# Mutating a nanobody against a Nocardia HIT family protein

The target was a HIT family protein from Nocardia, with this sequence: MVLADELVVVTHRPAQGDWVRPGYLFVEPRRHAATLDRLDDTETIAFARTVRSSISALRQVLEPAHVFTFVAGLSIAGVHLHQHVLTRPVGTARDVAWHNADSPDAPQIHASELDGLCTELAAAMSD

The binder began as the following nanobody, numbered sequentially along its chain, as was the target: QVQLVEYGGGSVQAGGYLRLSCVASGSVDRIGTMGWYRQAPGKERELVASIPRAGIGWYADSVKGRFTISRDNAKNTVYLQMNSLKPEDTAVYYCAAADKEYGEFLYWGQGTQVTVSS

Every structure and binding outcome described here was a computational prediction, and none was measured.

1. The first trial made the mutation P52G in the binder's CDR2 loop, where Pro52 rested against the target's Leu62 and Glu63. Compared with the starting design, which served as the baseline, it was predicted to be very harmful. The variant could not be placed on the target with confidence. Glycine lacks both the nonpolar surface of proline and its restraint on the backbone, and either loss could have unsettled the loop.

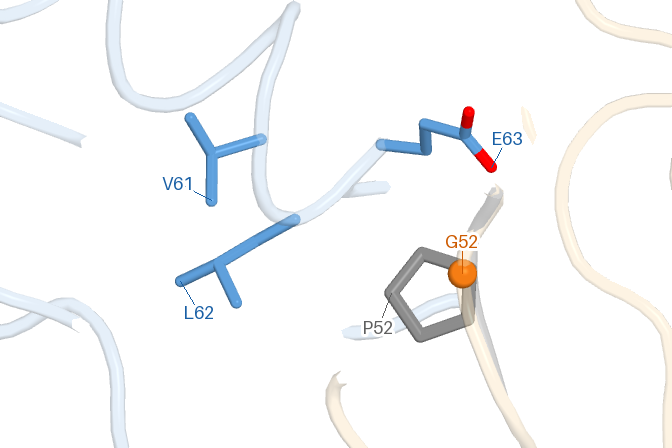
P52G is shown laid onto the baseline's pose, with the old side chain in gray, the new residue in orange and the target's Val61, Leu62 and Glu63 in blue. These views use one predicted model apiece and draw its polar contacts as dashes; the text follows the consensus of the predictions, so the two can differ.

2. The next trial, P52L, put leucine in place of the same proline, which lay against the target's Leu62 and Glu63. The calculation strongly disfavored it, and no reliable binding arrangement emerged. Since leucine offers plenty of nonpolar surface, hydrophobicity alone seemed insufficient here. The compact shape or rigidity of the proline ring probably mattered.

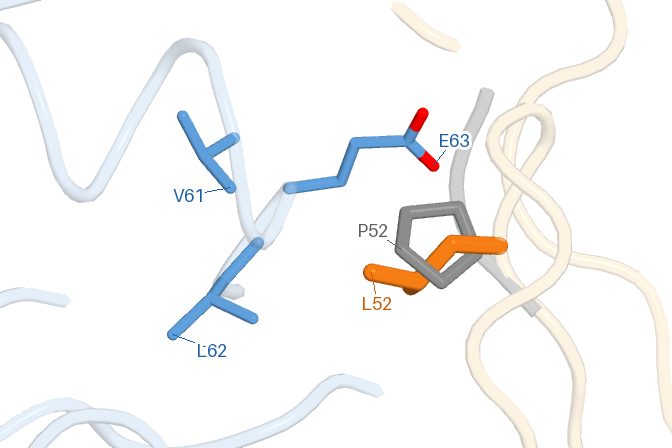
P52L is shown beside target residues Val61, Leu62 and Glu63.

3. Further along CDR2, G57L added a side chain to the binder's Gly57, which only grazed the target's Gln108 and Ile109. This mutation was predicted to diminish binding sharply. The modelled complex was too uncertain to yield contacts. One possible reason was that the loop relied on a backbone shape that glycine adopts more easily than other residues.

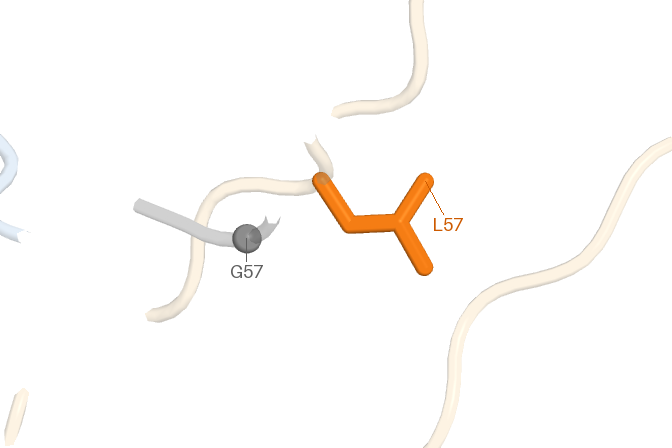
G57L is shown with no target residue close enough to be drawn.

4. This trial combined A54S in CDR2 with F105L in CDR3. The binder's Ala54 sat against the target's Val61, and its Phe105 lay over the target's Val90 and Gly91. The pair underperformed badly in silico, leaving no dependable picture of the interface. A hydroxyl may have suited the nonpolar valine poorly, or leucine may have failed to replace a flat aromatic face, but the two effects could not be separated.

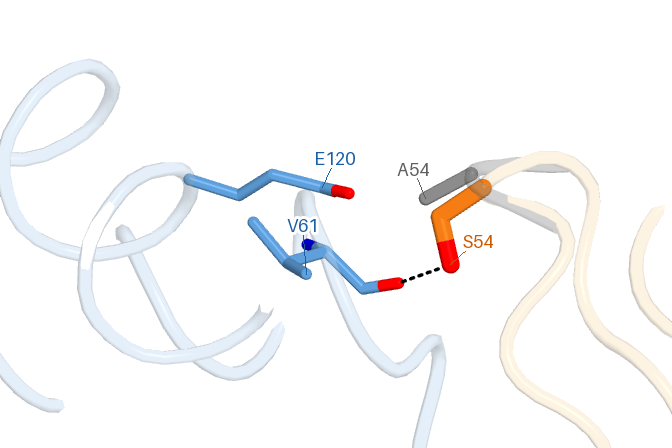
A54S is shown with the target's Val61 and Glu120.

5. In CDR1, G32D replaced the binder's Gly32, which made only glancing contact with the target's Glu63. The change was predicted to be damaging, and the nanobody's position on the target became uncertain. Aspartate would have brought a negative charge close to that glutamate, so repulsion was a plausible cause.

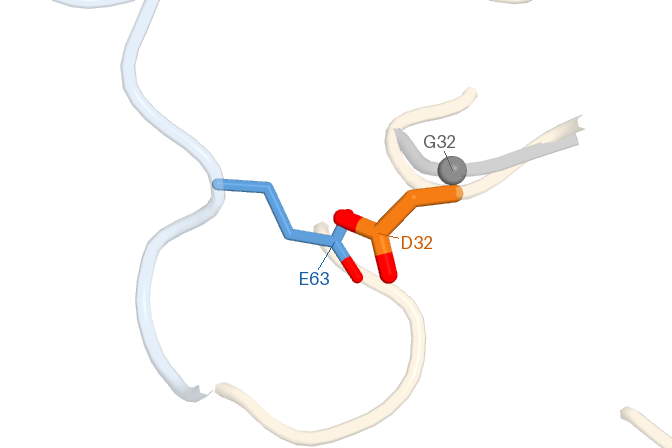
G32D is shown laid onto the baseline's pose, near the target's Glu63.

6. With G57P, proline took the place of the CDR2 glycine that brushed the target's Gln108 and Ile109. The variant was disfavored by the calculation and had no well-defined bound position. Proline restricts the backbone and removes its amide hydrogen. As with leucine, the cost may therefore have lain in the shape of the loop, since there was little direct contact to lose.

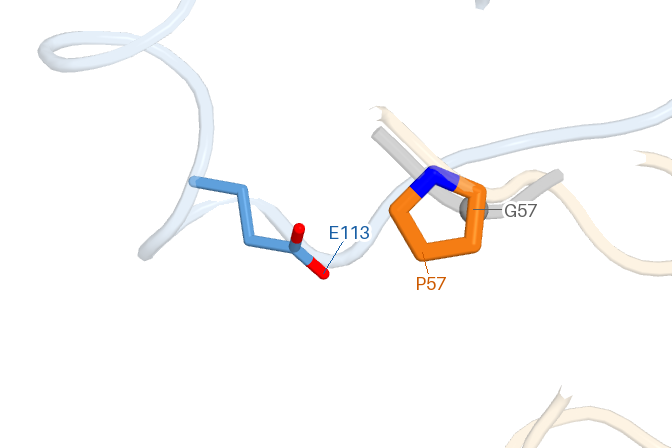
G57P is shown with the target's Glu113.

7. R53S and F105V were tried together. In CDR2, the binder's Arg53 held the target's Glu63 through a salt bridge, a backbone hydrogen bond and close packing, while Phe105 in CDR3 covered the target's Val90 and Gly91. The combination was predicted to be severely damaging, and no trustworthy complex resulted. Losing a charge pair and shrinking a hydrophobic contact could both have contributed, in shares this trial could not reveal.

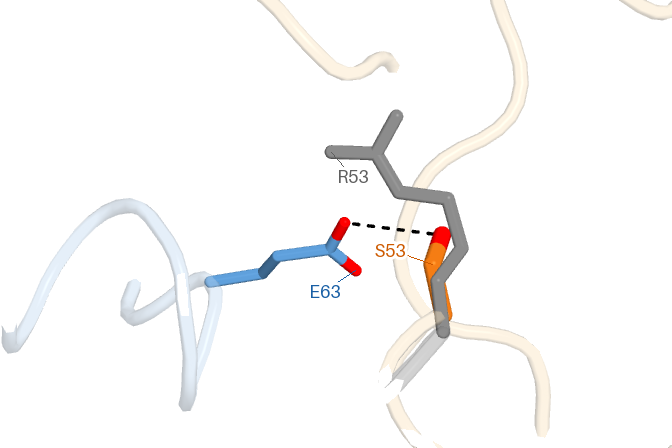
R53S is shown next to the target's Glu63.

8. G57F placed an aromatic ring at the binder's Gly57, again at its faint contact with the target's Gln108 and Ile109. In silico, it underperformed the baseline by a wide margin, and its contacts could not be assigned with confidence. Leucine, proline and phenylalanine had now all fared worse than glycine, which suggested a need for its small size or backbone freedom.

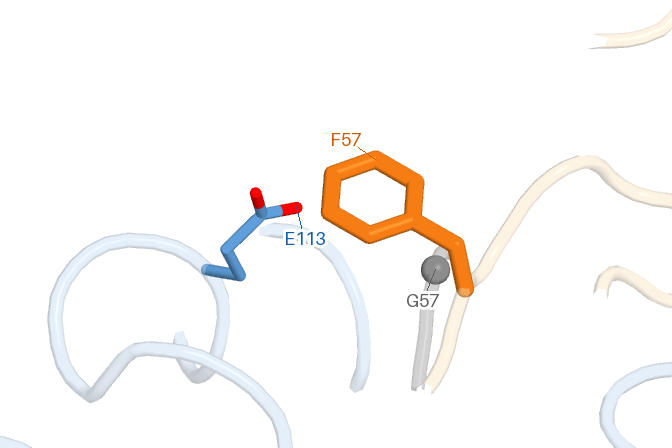
G57F is shown along with target residue Glu113.

9. This trial paired T33S in CDR1 with E104L in CDR3. The binder's Thr33 formed hydrogen bonds with the target's Glu63, including a backbone bond, whereas its Glu104 scarcely reached the target's Val90. Together the mutations were predicted to be highly harmful, and the variant found no convincing placement. Serine keeps a hydroxyl but lacks the methyl group that may have helped orient it, while leucine removed a charge from CDR3. Either could have been responsible.

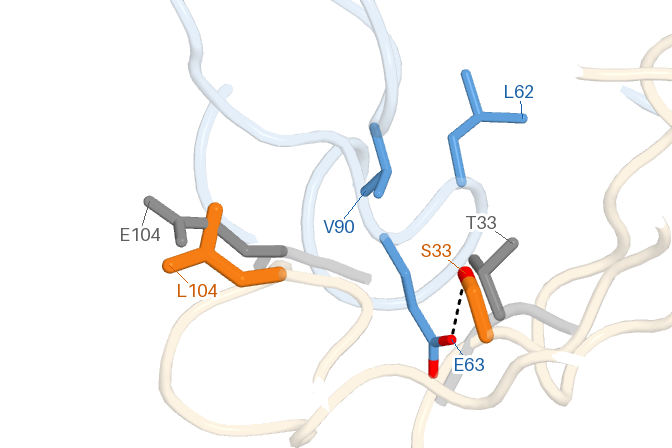
T33S and E104L are shown with the target's Leu62, Glu63 and Val90.

10. G103R introduced arginine into CDR3, where the binder's Gly103 had only skimmed the target's Ala65 and Val90. It was predicted to boost binding, and this variant became the baseline. The new Arg103 packed against the target's Ala65, although it also brought a positive charge near the target's Arg59. The added packing may have outweighed the repulsion, since arginine's long side chain can lie along a surface while its charged tip stays exposed to water.

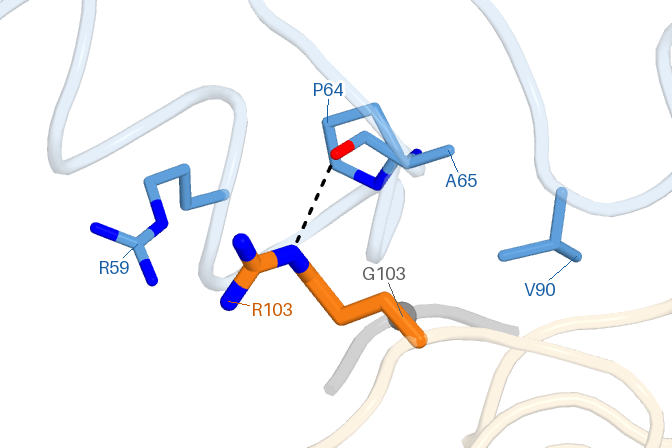
G103R is shown among target residues Arg59, Pro64, Ala65 and Val90.

11. R53S was then made alone on the new baseline, replacing the binder arginine that packed against the target's Glu63 and formed a salt bridge and a backbone hydrogen bond with it. The calculation disfavored the change. Ser53 kept the backbone bond and made another hydrogen bond to Glu63, and the binder's Trp58 gained contact with the target's Ile109. The salt bridge and the packing on Glu63 were gone, however, and a neutral hydrogen bond apparently could not replace them.

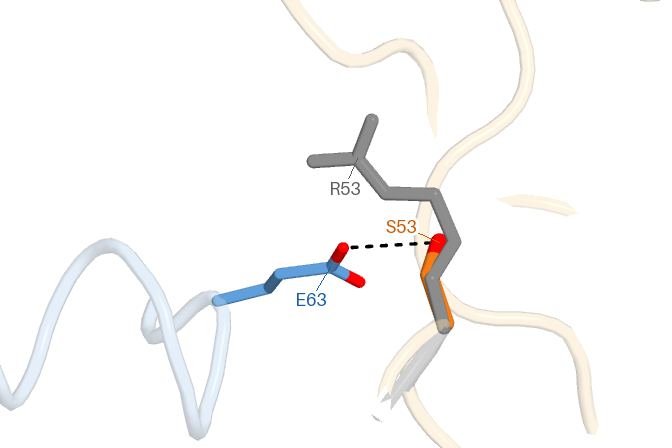
R53S is shown with target residue Glu63.

12. P52T exchanged the binder's Pro52, still seated against the target's Leu62 and Glu63, for threonine. The mutation was predicted to diminish binding greatly, and no credible bound arrangement was found. Threonine is close to proline in size, so its failure alongside glycine and leucine pointed toward the ring itself. That ring may have helped position the neighboring binder residue, Arg53.

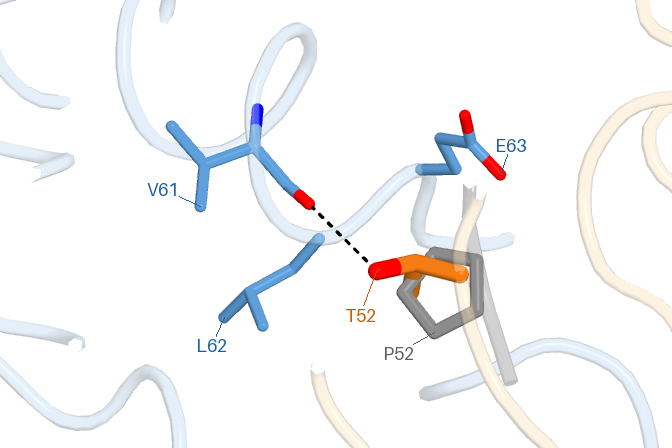
P52T is shown near the target's Val61, Leu62 and Glu63.

13. W58F reduced the size of the aromatic side chain at the binder's Trp58, a CDR2 residue nestled against the target's Pro22, Leu62, Pro89 and Pro107. The variant outperformed the baseline in silico and replaced it, carrying G103R along. Phe58 preserved all of those contacts and also reached the target's Ile109. The smaller side chain may have fitted this proline-rich, nonpolar patch more comfortably than tryptophan did.

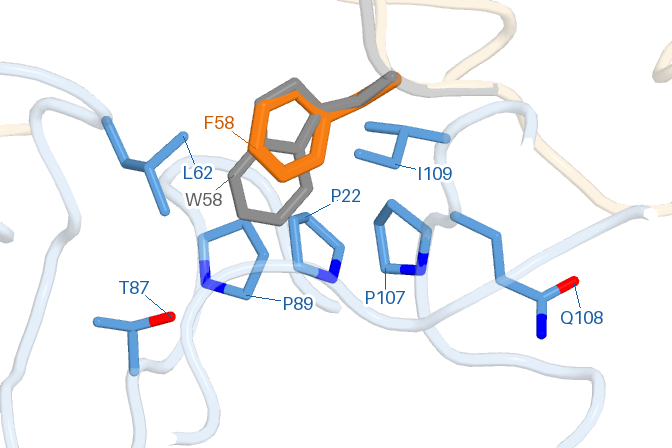
W58F is shown with the target's Pro22, Leu62, Thr87, Pro89, Pro107, Gln108 and Ile109.

14. G32S and F58M came together in this trial. The binder's Gly32 lay at the fringe of the target's Glu63, and its Phe58 contacted the target's Pro22, Leu62, Pro89, Pro107 and Ile109. The pair was predicted to be advantageous, and both mutations entered the baseline. Ser32 still hardly touched Glu63, while Met58 retained only Pro22 and Pro107. Elsewhere, the binder's Asp61 gained a hydrogen bond to the target's Gln108, and its Ile56 lost contact with the target's Ile109 and Leu117. With so much packing lost, the contacts did not readily explain the gain. A small shift toward Gln108 may have helped, but neither mutation could be credited alone.

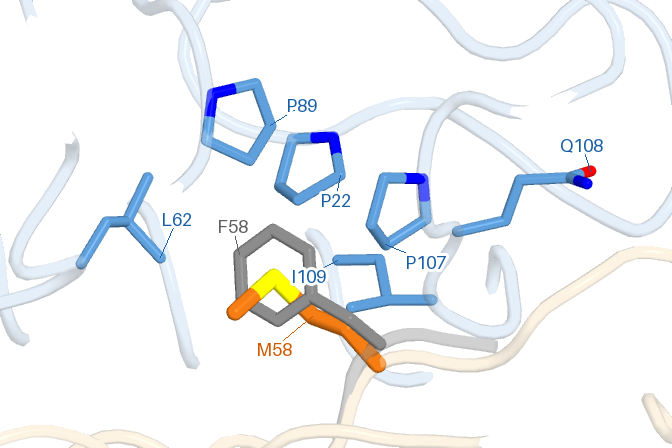
F58M is shown with target residues Pro22, Leu62, Pro89, Pro107, Gln108 and Ile109.

15. R103E reversed the charge of the binder's Arg103, which lay against the target's Ala65 and close to the target's similarly charged Arg59. It was predicted to be harmful, so the baseline kept its arginine. Glu103 did form a salt bridge with Arg59, but it no longer packed against Ala65. That packing may have been worth more than the charge pair, which would have had to repay the cost of displacing water from both partners.

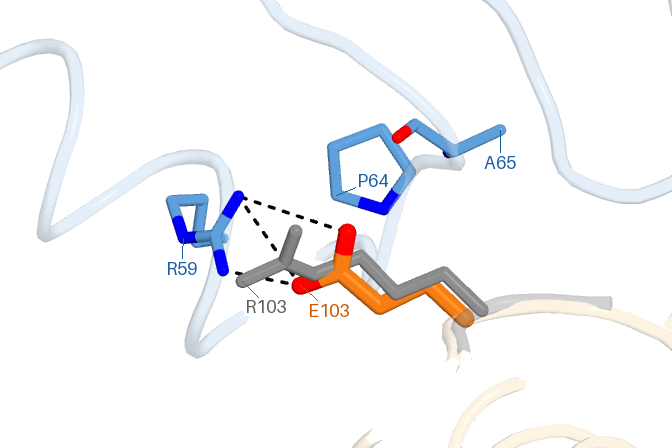
R103E is shown beside the target's Arg59, Pro64 and Ala65.

The best design overall came from trial 14 and carried G32S, W58M and G103R relative to the start. It far outperformed the starting nanobody in silico, and its interface was predicted with confidence. Its sequence was: QVQLVEYGGGSVQAGGYLRLSCVASGSVDRISTMGWYRQAPGKERELVASIPRAGIGMYADSVKGRFTISRDNAKNTVYLQMNSLKPEDTAVYYCAAADKEYREFLYWGQGTQVTVSS

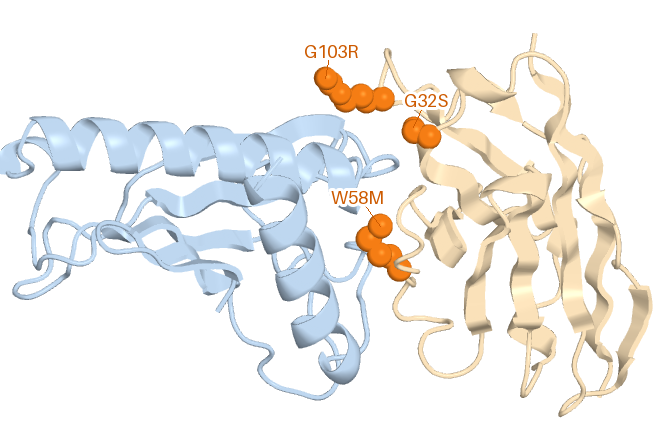
The whole final complex is shown with the target in pale blue, the binder in pale orange and the side chains that differ from the start as orange spheres.

Taken together, the predictions favored a binder that gathered around the target's Glu63. The binder's Thr33 supplied hydrogen bonds, its Pro52 provided a rigid ring against that glutamate and the adjacent Leu62, and its Arg53 added a salt bridge. A second polar anchor was the target's Gln108, which formed a backbone hydrogen bond with the binder's Tyr59 and further hydrogen bonds with the framework residues Asp61 and Lys64. That lysine also lay against the target's Trp19, although none of these three binder positions was varied.

Around those anchors, the predictions favored well-fitted packing. Binder position 58 did better with a nonpolar side chain smaller than tryptophan against the target's Pro22 and Pro107, and best with methionine accompanied by Ser32. Binder position 103 did best with arginine reaching the target's Ala65. The best design also kept the small Ala54 on the target's Val61 and the aromatic Phe105 on the target's Val90 and Gly91, though both were changed only in paired mutations.

The predictions argued against replacing the binder's Pro52 or Gly57, trading its Arg53 for serine, or placing an acidic residue at its position 32 or 103. At position 103, the calculation preferred a side chain that packed on the target even to one that offered a complementary charge.